How does a small helical protein grip a surface made largely of aliphatic and aromatic side chains, with only scattered charges to steer it? Burying nonpolar groups pays when their shapes match, while polar groups need partners to replace the water they lose. Our target is the Azaphilone pigments biosynthesis cluster protein L N-terminal domain-containing protein from the Fusarium oxysporum species complex, and our binder is a 63-residue minibinder. All structures here, and all gains, losses and ties in binding, are computed rather than measured.

Target sequence: MSPRTKSSTETRSIFNLHARSSPMDPLSIASGAAGLAISCATIVKTLYTWIDDTVDVDENVSNLFEEVSILSRVLDSVSNASGRVPQAVVAEIDPGNALWGSISATLDDIKNTFNKLNQLMAELEKTSLFSRGFLRKPTKQIKFSLRSKDITIYKDKIKSYNTAMTSAFQMINV

Starting binder: DSPLARFVRENKGDPEALEFIMYLLAQAALKKANARGGLSPEEKKEAFARYYEQARARVERLQ

This is the structural model for those sequences.
Amino acid sequence: MSPRTKSSTETRSIFNLHARSSPMDPLSIASGAAGLAISCATIVKTLYTWIDDTVDVDENVSNLFEEVSILSRVLDSVSNASGRVPQAVVAEIDPGNALWGSISATLDDIKNTFNKLNQLMAELEKTSLFSRGFLRKPTKQIKFSLRSKDITIYKDKIKSYNTAMTSAFQMINV
Amino acid sequence: DSPLARFVRENKGDPEALEFIMYLLAQAALKKANARGGLSPEEKKEAFARYYEQARARVERLQ
């Protein structure tokens, strides 16, 4: 007789949903933004290496590098500021948590975008390391061109995050 | 005094924290103004700029 019950599976499922859907307080947002800023730094480092190692790098790669660099600074600012906002202040300015919840949802969306972008970058890294297209301009140009649409999609998403989060911080990008 | 007023006074020397609060105030005001939807992107941008100016003036008075 094994006491493997539904409650064990049900408990893990419930806790996973609850844990992933609840971080709406300033400290949780600060922690989430800090973690994403670290992810930005990793992405920026890889993109810088590609730009530095490649003659005539695709403009979309350079634009993605710029947008991720901006987002890194924005997330650092959000993390620092959010970590110092008392809950009583949040309750005064956002009593229904609609705004604070919107910020949390945006951070979750950034995380999902970074997961997908990291997958794309890993695929391109393999190609650039082991493909003769990296060393031959016509083949390299074709491979970047095949992925240029995906790179543009992620650049535009990251630009939309920057626009949504920097309108009040206005000069963060410099 | 209110929690916001205390926060502003306690963070006088931290322009990043004060700008973040101005942003939150302006976004909260915009969400109220656009509660039924219908504002175009241009109208949202103009309204936010106005709410941010009001938030900045409010924060300056609280300092």

Each mutant is built on, and compared with, the best design so far, which we call the reference. Swaps are always in the binder, and the residues they contact belong to the target.

We begin in helix 1 with P3->F and L4->N. P3 rests on target A88 and V89, and the backbone of L4 hydrogen-bonds to E92. The pair presumably makes the binder far inferior to the reference. No reliable bound structure emerges; either added bulk or lost hydrophobicity could be responsible.

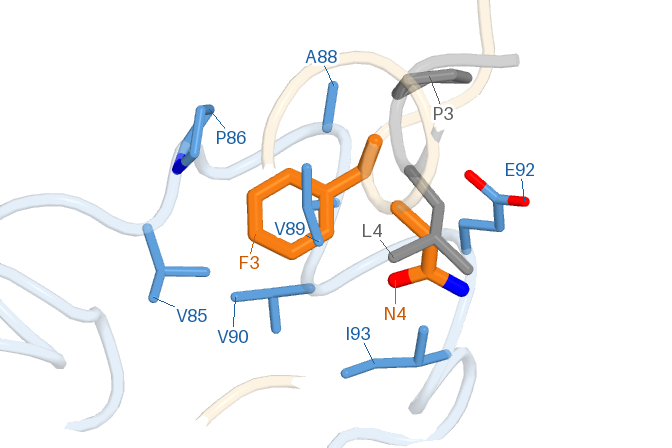
P3->F and L4->N near target A88, V89 and E92, with old side chains gray, new ones orange and target residues blue. Only one of the repeated predictions is pictured each time, with dashes for its possible hydrogen bonds; only those that persist from model to model count as bonds in the text.

In helix 2, take E19->A with L24->S. E19 has no steady partner, while L24 lies against target I93, L99 and W100. Versus the reference, this mutant is probably an equally good binder. S24 only grazes I93 and L99, but A19 meets F169 and I172, and binder L4 and P15 gain contacts too, so gains may offset losses. The reference stays.

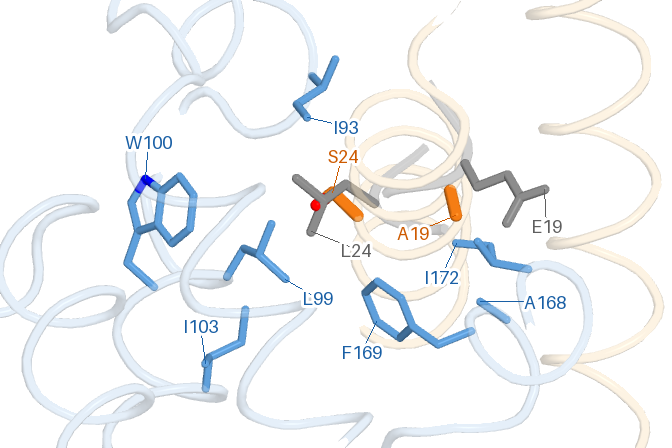
L24->S and E19->A among target I93, L99, W100, F169 and I172.

Next come F7->M and Y52->N. F7, in helix 1, covers target R84, V85, P86 and V89; Y52, in helix 3, touches A168. It seems that the pair is very unfavorable to binding. The model finds no convincing placement, and with two rings removed together we cannot blame either swap.

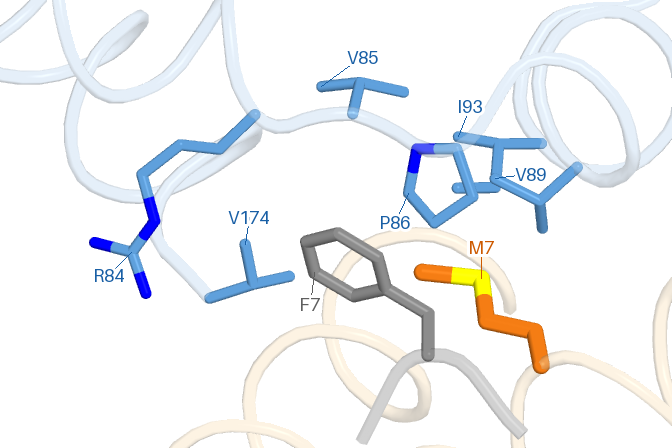
F7->M beside target R84, V85, P86 and V89.

Consider F7->I with F20->W. F7 covers the patch around target P86, and F20, in helix 2, contacts A81, S82, V85, W100 and F169. These swaps presumably leave the binder far inferior, with no dependable binding mode. Both remain hydrophobic, which suggests that shape matters at one position or both.

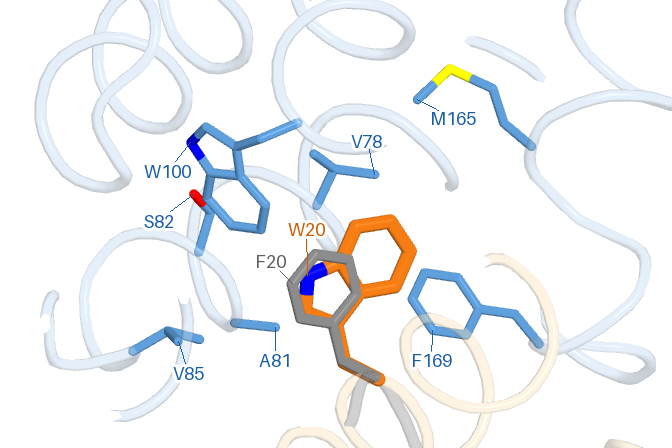
F20->W among target A81, S82, V85, W100 and F169.

Y52->F removes just the hydroxyl from the ring touching target A168. The mutant probably binds as well as the reference, which we keep. F52 meets I172 instead, while binder Y23 gains F169 and L24 loses L99. The hydroxyl appears dispensable.

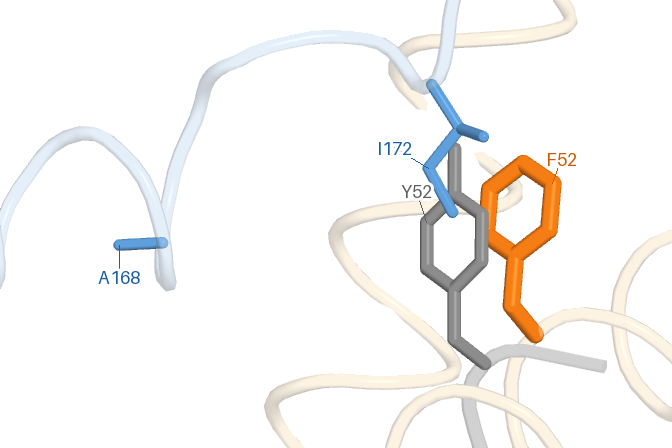
Y52->F near target A168 and I172.

L25->I moves a branch closer to the backbone in a helix 2 side chain that touches target I93. This swap seems highly favorable to binding, and the mutant becomes the reference. I25 still touches I93, but the whole binder shifts: L4 gains I93 and A28 gains D94 and L99, while F20 leaves W100 and L24 leaves L99. Plausibly the new shape lets the helix seat better, so the benefit extends beyond the swapped residue.

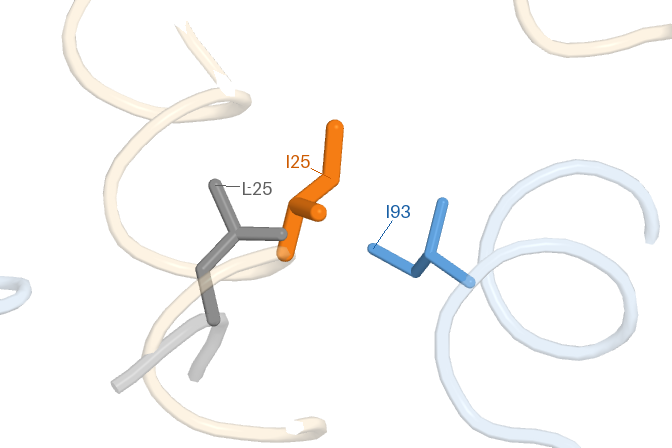
L25->I against target I93.

Now try K31->I, further along helix 2. K31 lies on target A98 and L99 and, in this reference, hydrogen-bonds to S102. The swap presumably makes the binder inferior. I31 keeps both nonpolar contacts, and binder L24 regains L99, but the hydrogen bond is gone. Lysine may suit this spot because it offers a long hydrocarbon stem with a polar tip.

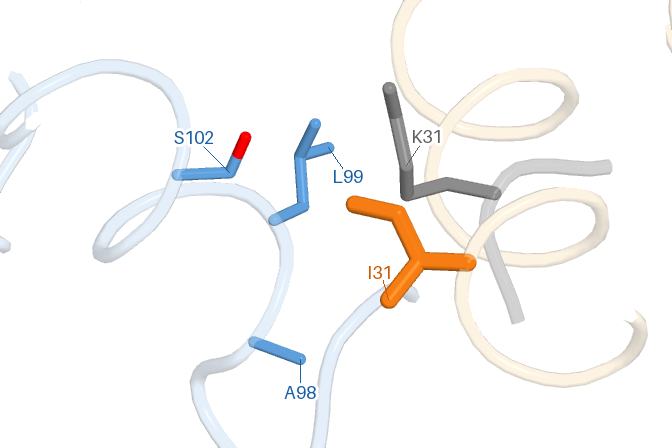
K31->I near target A98, L99 and S102.

F20->K and L24->D place charges where F20 touches target A81 and V85 and L24 touches W100. This mutant is probably a much weaker binder. It has no trustworthy bound structure, consistent with the cost of stripping water from charges against a nonpolar surface.

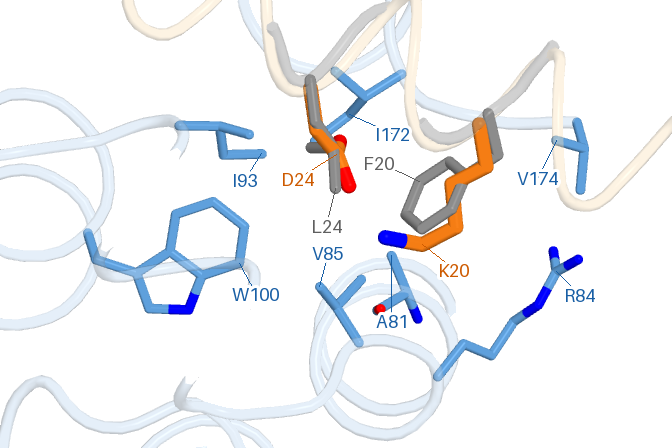
F20->K and L24->D near target A81, V85 and W100.

Take F20->M with Y23->E, both in helix 2. F20 sits on target A81 and V85, and Y23 on M171. Together the swaps seem favorable to binding, and both join I25 in the new reference. M20 keeps only A81, E23 lies along Q170 and M171 and hydrogen-bonds to their backbone, and binder Q27 gains A168. A carboxylate is a natural partner for a loop's exposed amides, though we cannot divide the credit between the swaps.

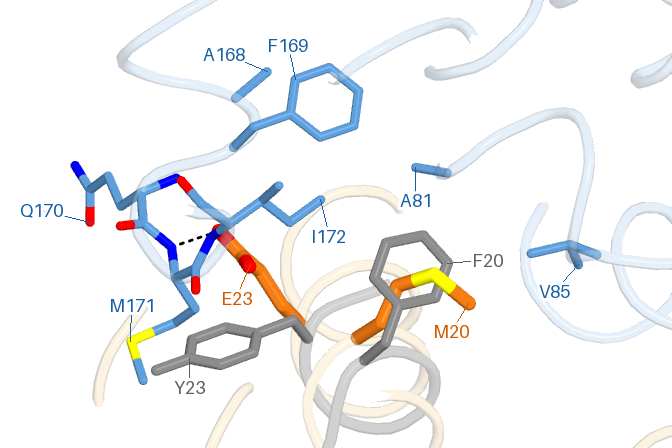
F20->M and Y23->E near target A81, V85, Q170 and M171.

D14->E lengthens a binder loop residue that forms a salt bridge with target R84, and L24->N replaces a leucine now touching W100 and F169. The pair presumably makes the binder far inferior. No credible complex results. The longer acid may misalign the bridge, or the amide may sit poorly against aromatic rings; recall, though, that serine was tolerated at 24 in an earlier setting.

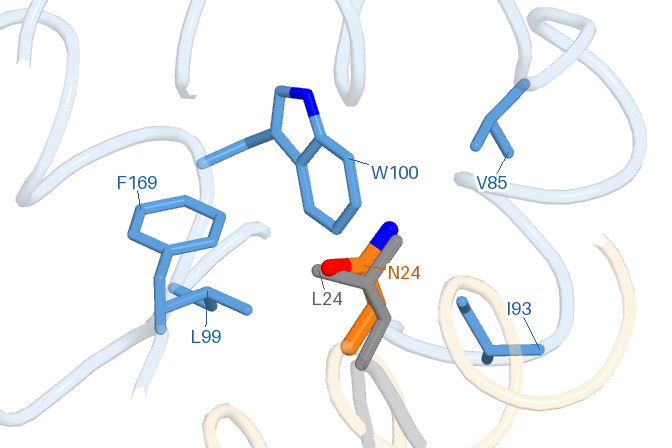
L24->N near target I93, L99, W100 and F169.

Next are F7->K and D14->S. F7 now rests on target P86 and V89, and D14 pairs with R84. Versus the reference, this mutant probably binds far more weakly, and its position on the target is uncertain. Removing an acid while adding a base near R84 could be costly, as could losing the ring.

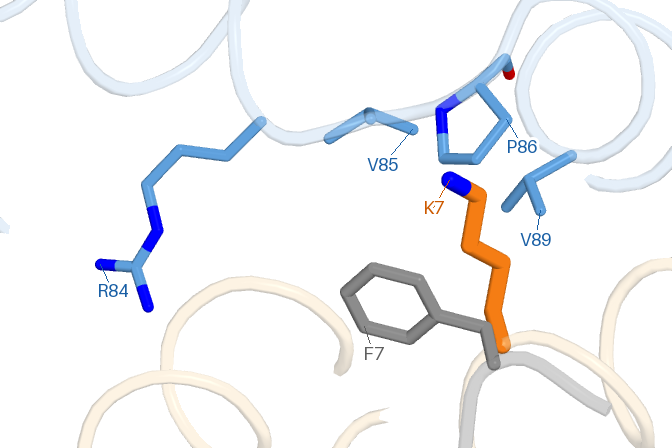
F7->K beside target R84, V85, P86 and V89.

F7->L and I21->G shrink the binder's cover over target P86 and V89 and, from helix 2, over V85. The combination seems strongly unfavorable to binding. No clear docking arrangement is found. Glycine may both leave a cavity and loosen the helix, so the leucine's own effect is unknown.

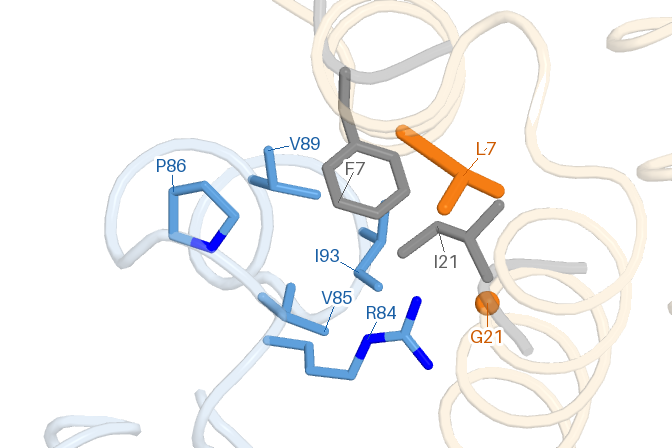
F7->L and I21->G around target V85, P86 and V89.

I25->Y puts an aromatic ring where isoleucine meets target I93. It presumably leaves the binder far inferior, without a reliable bound structure. Since leucine is also accommodated here, the likely trouble is that tyrosine is too large, or its hydroxyl too polar, for the space.

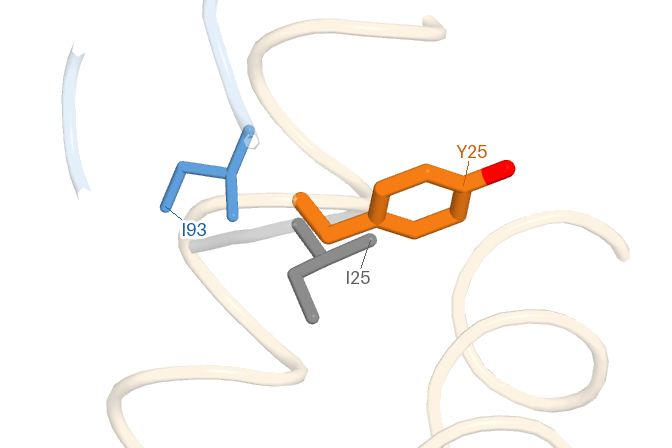
I25->Y against target I93.

Consider A28->Q with K31->G. In helix 2, A28 sits against target D94 and L99, and K31 against A98 and L99. The mutant is probably a much weaker binder. Q28 keeps its partners and adds I93, and binder I21 gains V89, but G31 holds no steady contact. Losing lysine's packing, or crowding at 28, may outweigh the additions: new contacts need not mean a better fit.

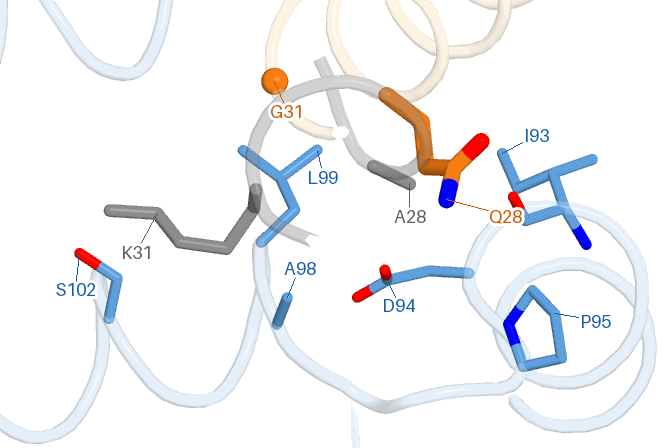
A28->Q and K31->G near target I93, D94, A98, L99 and S102.

L4->Y changes a helix 1 residue whose side chain touches target I93 and whose backbone bonds to E92. This swap seems very unfavorable to binding. The model cannot place the binder with confidence. Tyrosine offers the same backbone, so its bulkier, more polar side chain is the likely obstacle.

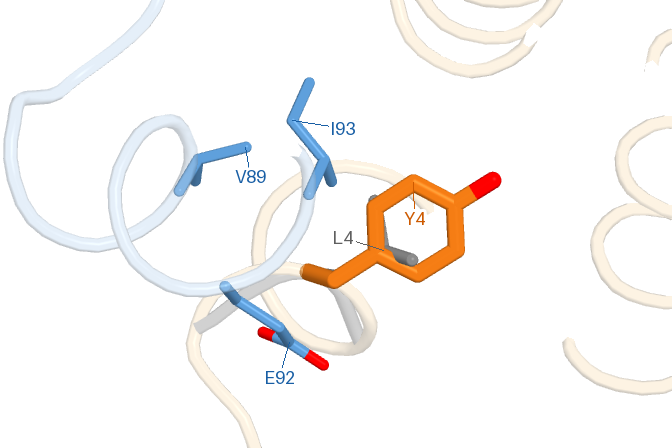
L4->Y near target V89, E92 and I93.

Now take E23->Q and Q27->T. E23 bonds to the backbone of target Q170 and M171; Q27 bonds to that of S167 and touches L99 and A168. The pair presumably leaves binding on par with the reference, which stands. Q23 still touches Q170 and T27 keeps L99 and A168, but the hydrogen bonds disappear. They may therefore add little, which cautions against crediting the earlier gain to the carboxylate.

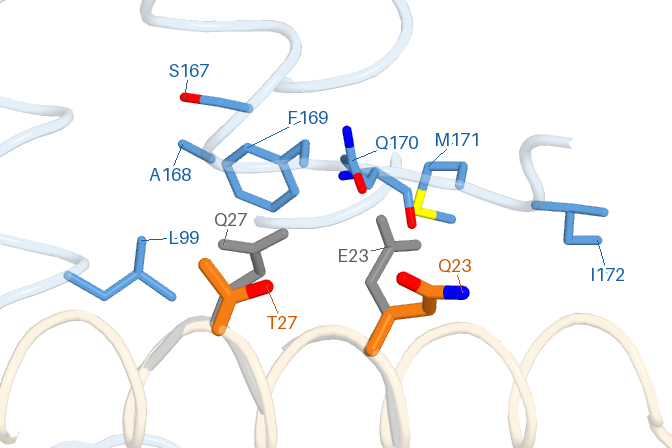
Q27->T and E23->Q near target L99, S167, A168, Q170 and M171.

At the binder's N-terminus we have S2->D and P3->G. S2 hydrogen-bonds to target E92, and P3 rests on A88 and V89. This mutant probably binds far more weakly, and no dependable complex forms in the model. Aspartate may repel E92, while glycine gives up proline's rigidity and packing surface.

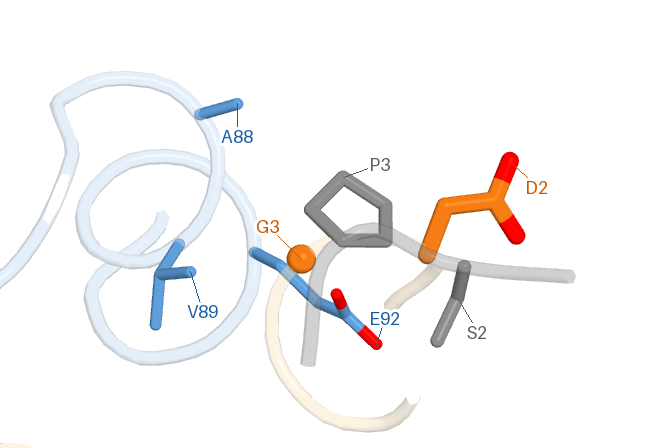
P3->G and S2->D near target A88, V89 and E92.

F7->M, by itself, replaces the ring on target P86 and V89 with a flexible chain. It seems strongly unfavorable to binding. Again no convincing placement emerges, and here one swap suffices. The flat ring probably fits against proline and valine in a way methionine cannot, and its loss may have contributed in the other mutants at 7.

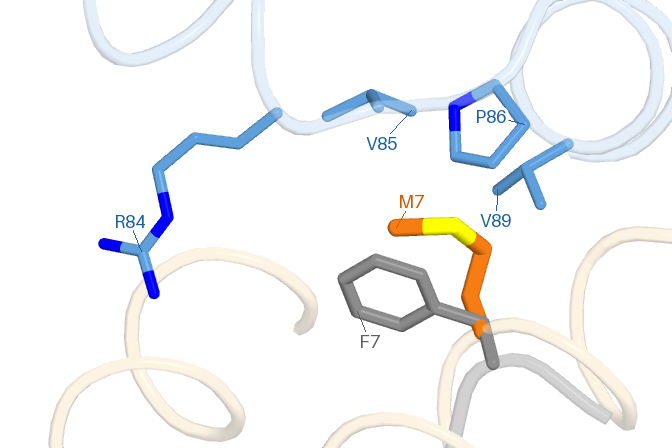
F7->M beside target R84, V85, P86 and V89.

The best design overall carries L25->I, F20->M and Y23->E. It is predicted to bind far better than the start, with a confidently modelled interface.

Final binder: DSPLARFVRENKGDPEALEMIMELIAQAALKKANARGGLSPEEKKEAFARYYEQARARVERLQ

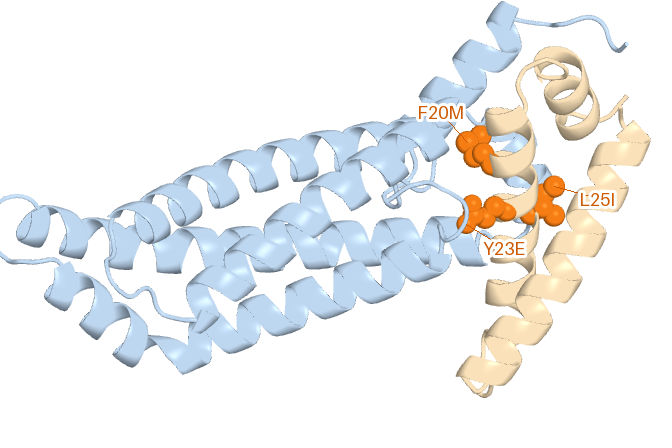
The final complex, target pale blue and binder pale orange, with side chains that differ from the start as orange spheres.

What does this target want? The predictions favor closely fitted nonpolar side chains along its stretch from V85 to I93. The clearest cases, each isolated by a single swap, are binder F7 on P86 and V89, and L4 and I25 on I93. Keep the ring at 7, prefer isoleucine to leucine at 25, and avoid tyrosine at 4 and 25. At binder 31, the predictions favor lysine over isoleucine beside target A98 and L99.

Paired swaps give softer support for keeping binder S2 at target E92, P3 on A88 and V89, D14 opposite R84, I21 on V85, L24 on W100 and F169, and a small A28 by D94 and L99. Binder M20 and E23 are favored together, although positions 23 and 27 accept other polar residues, and the modelled salt bridge from binder R58 to target E92 is untested. Overall, the predictions argue against charges on the nonpolar patch, glycine at packing positions, and treating hydrophobic side chains as interchangeable.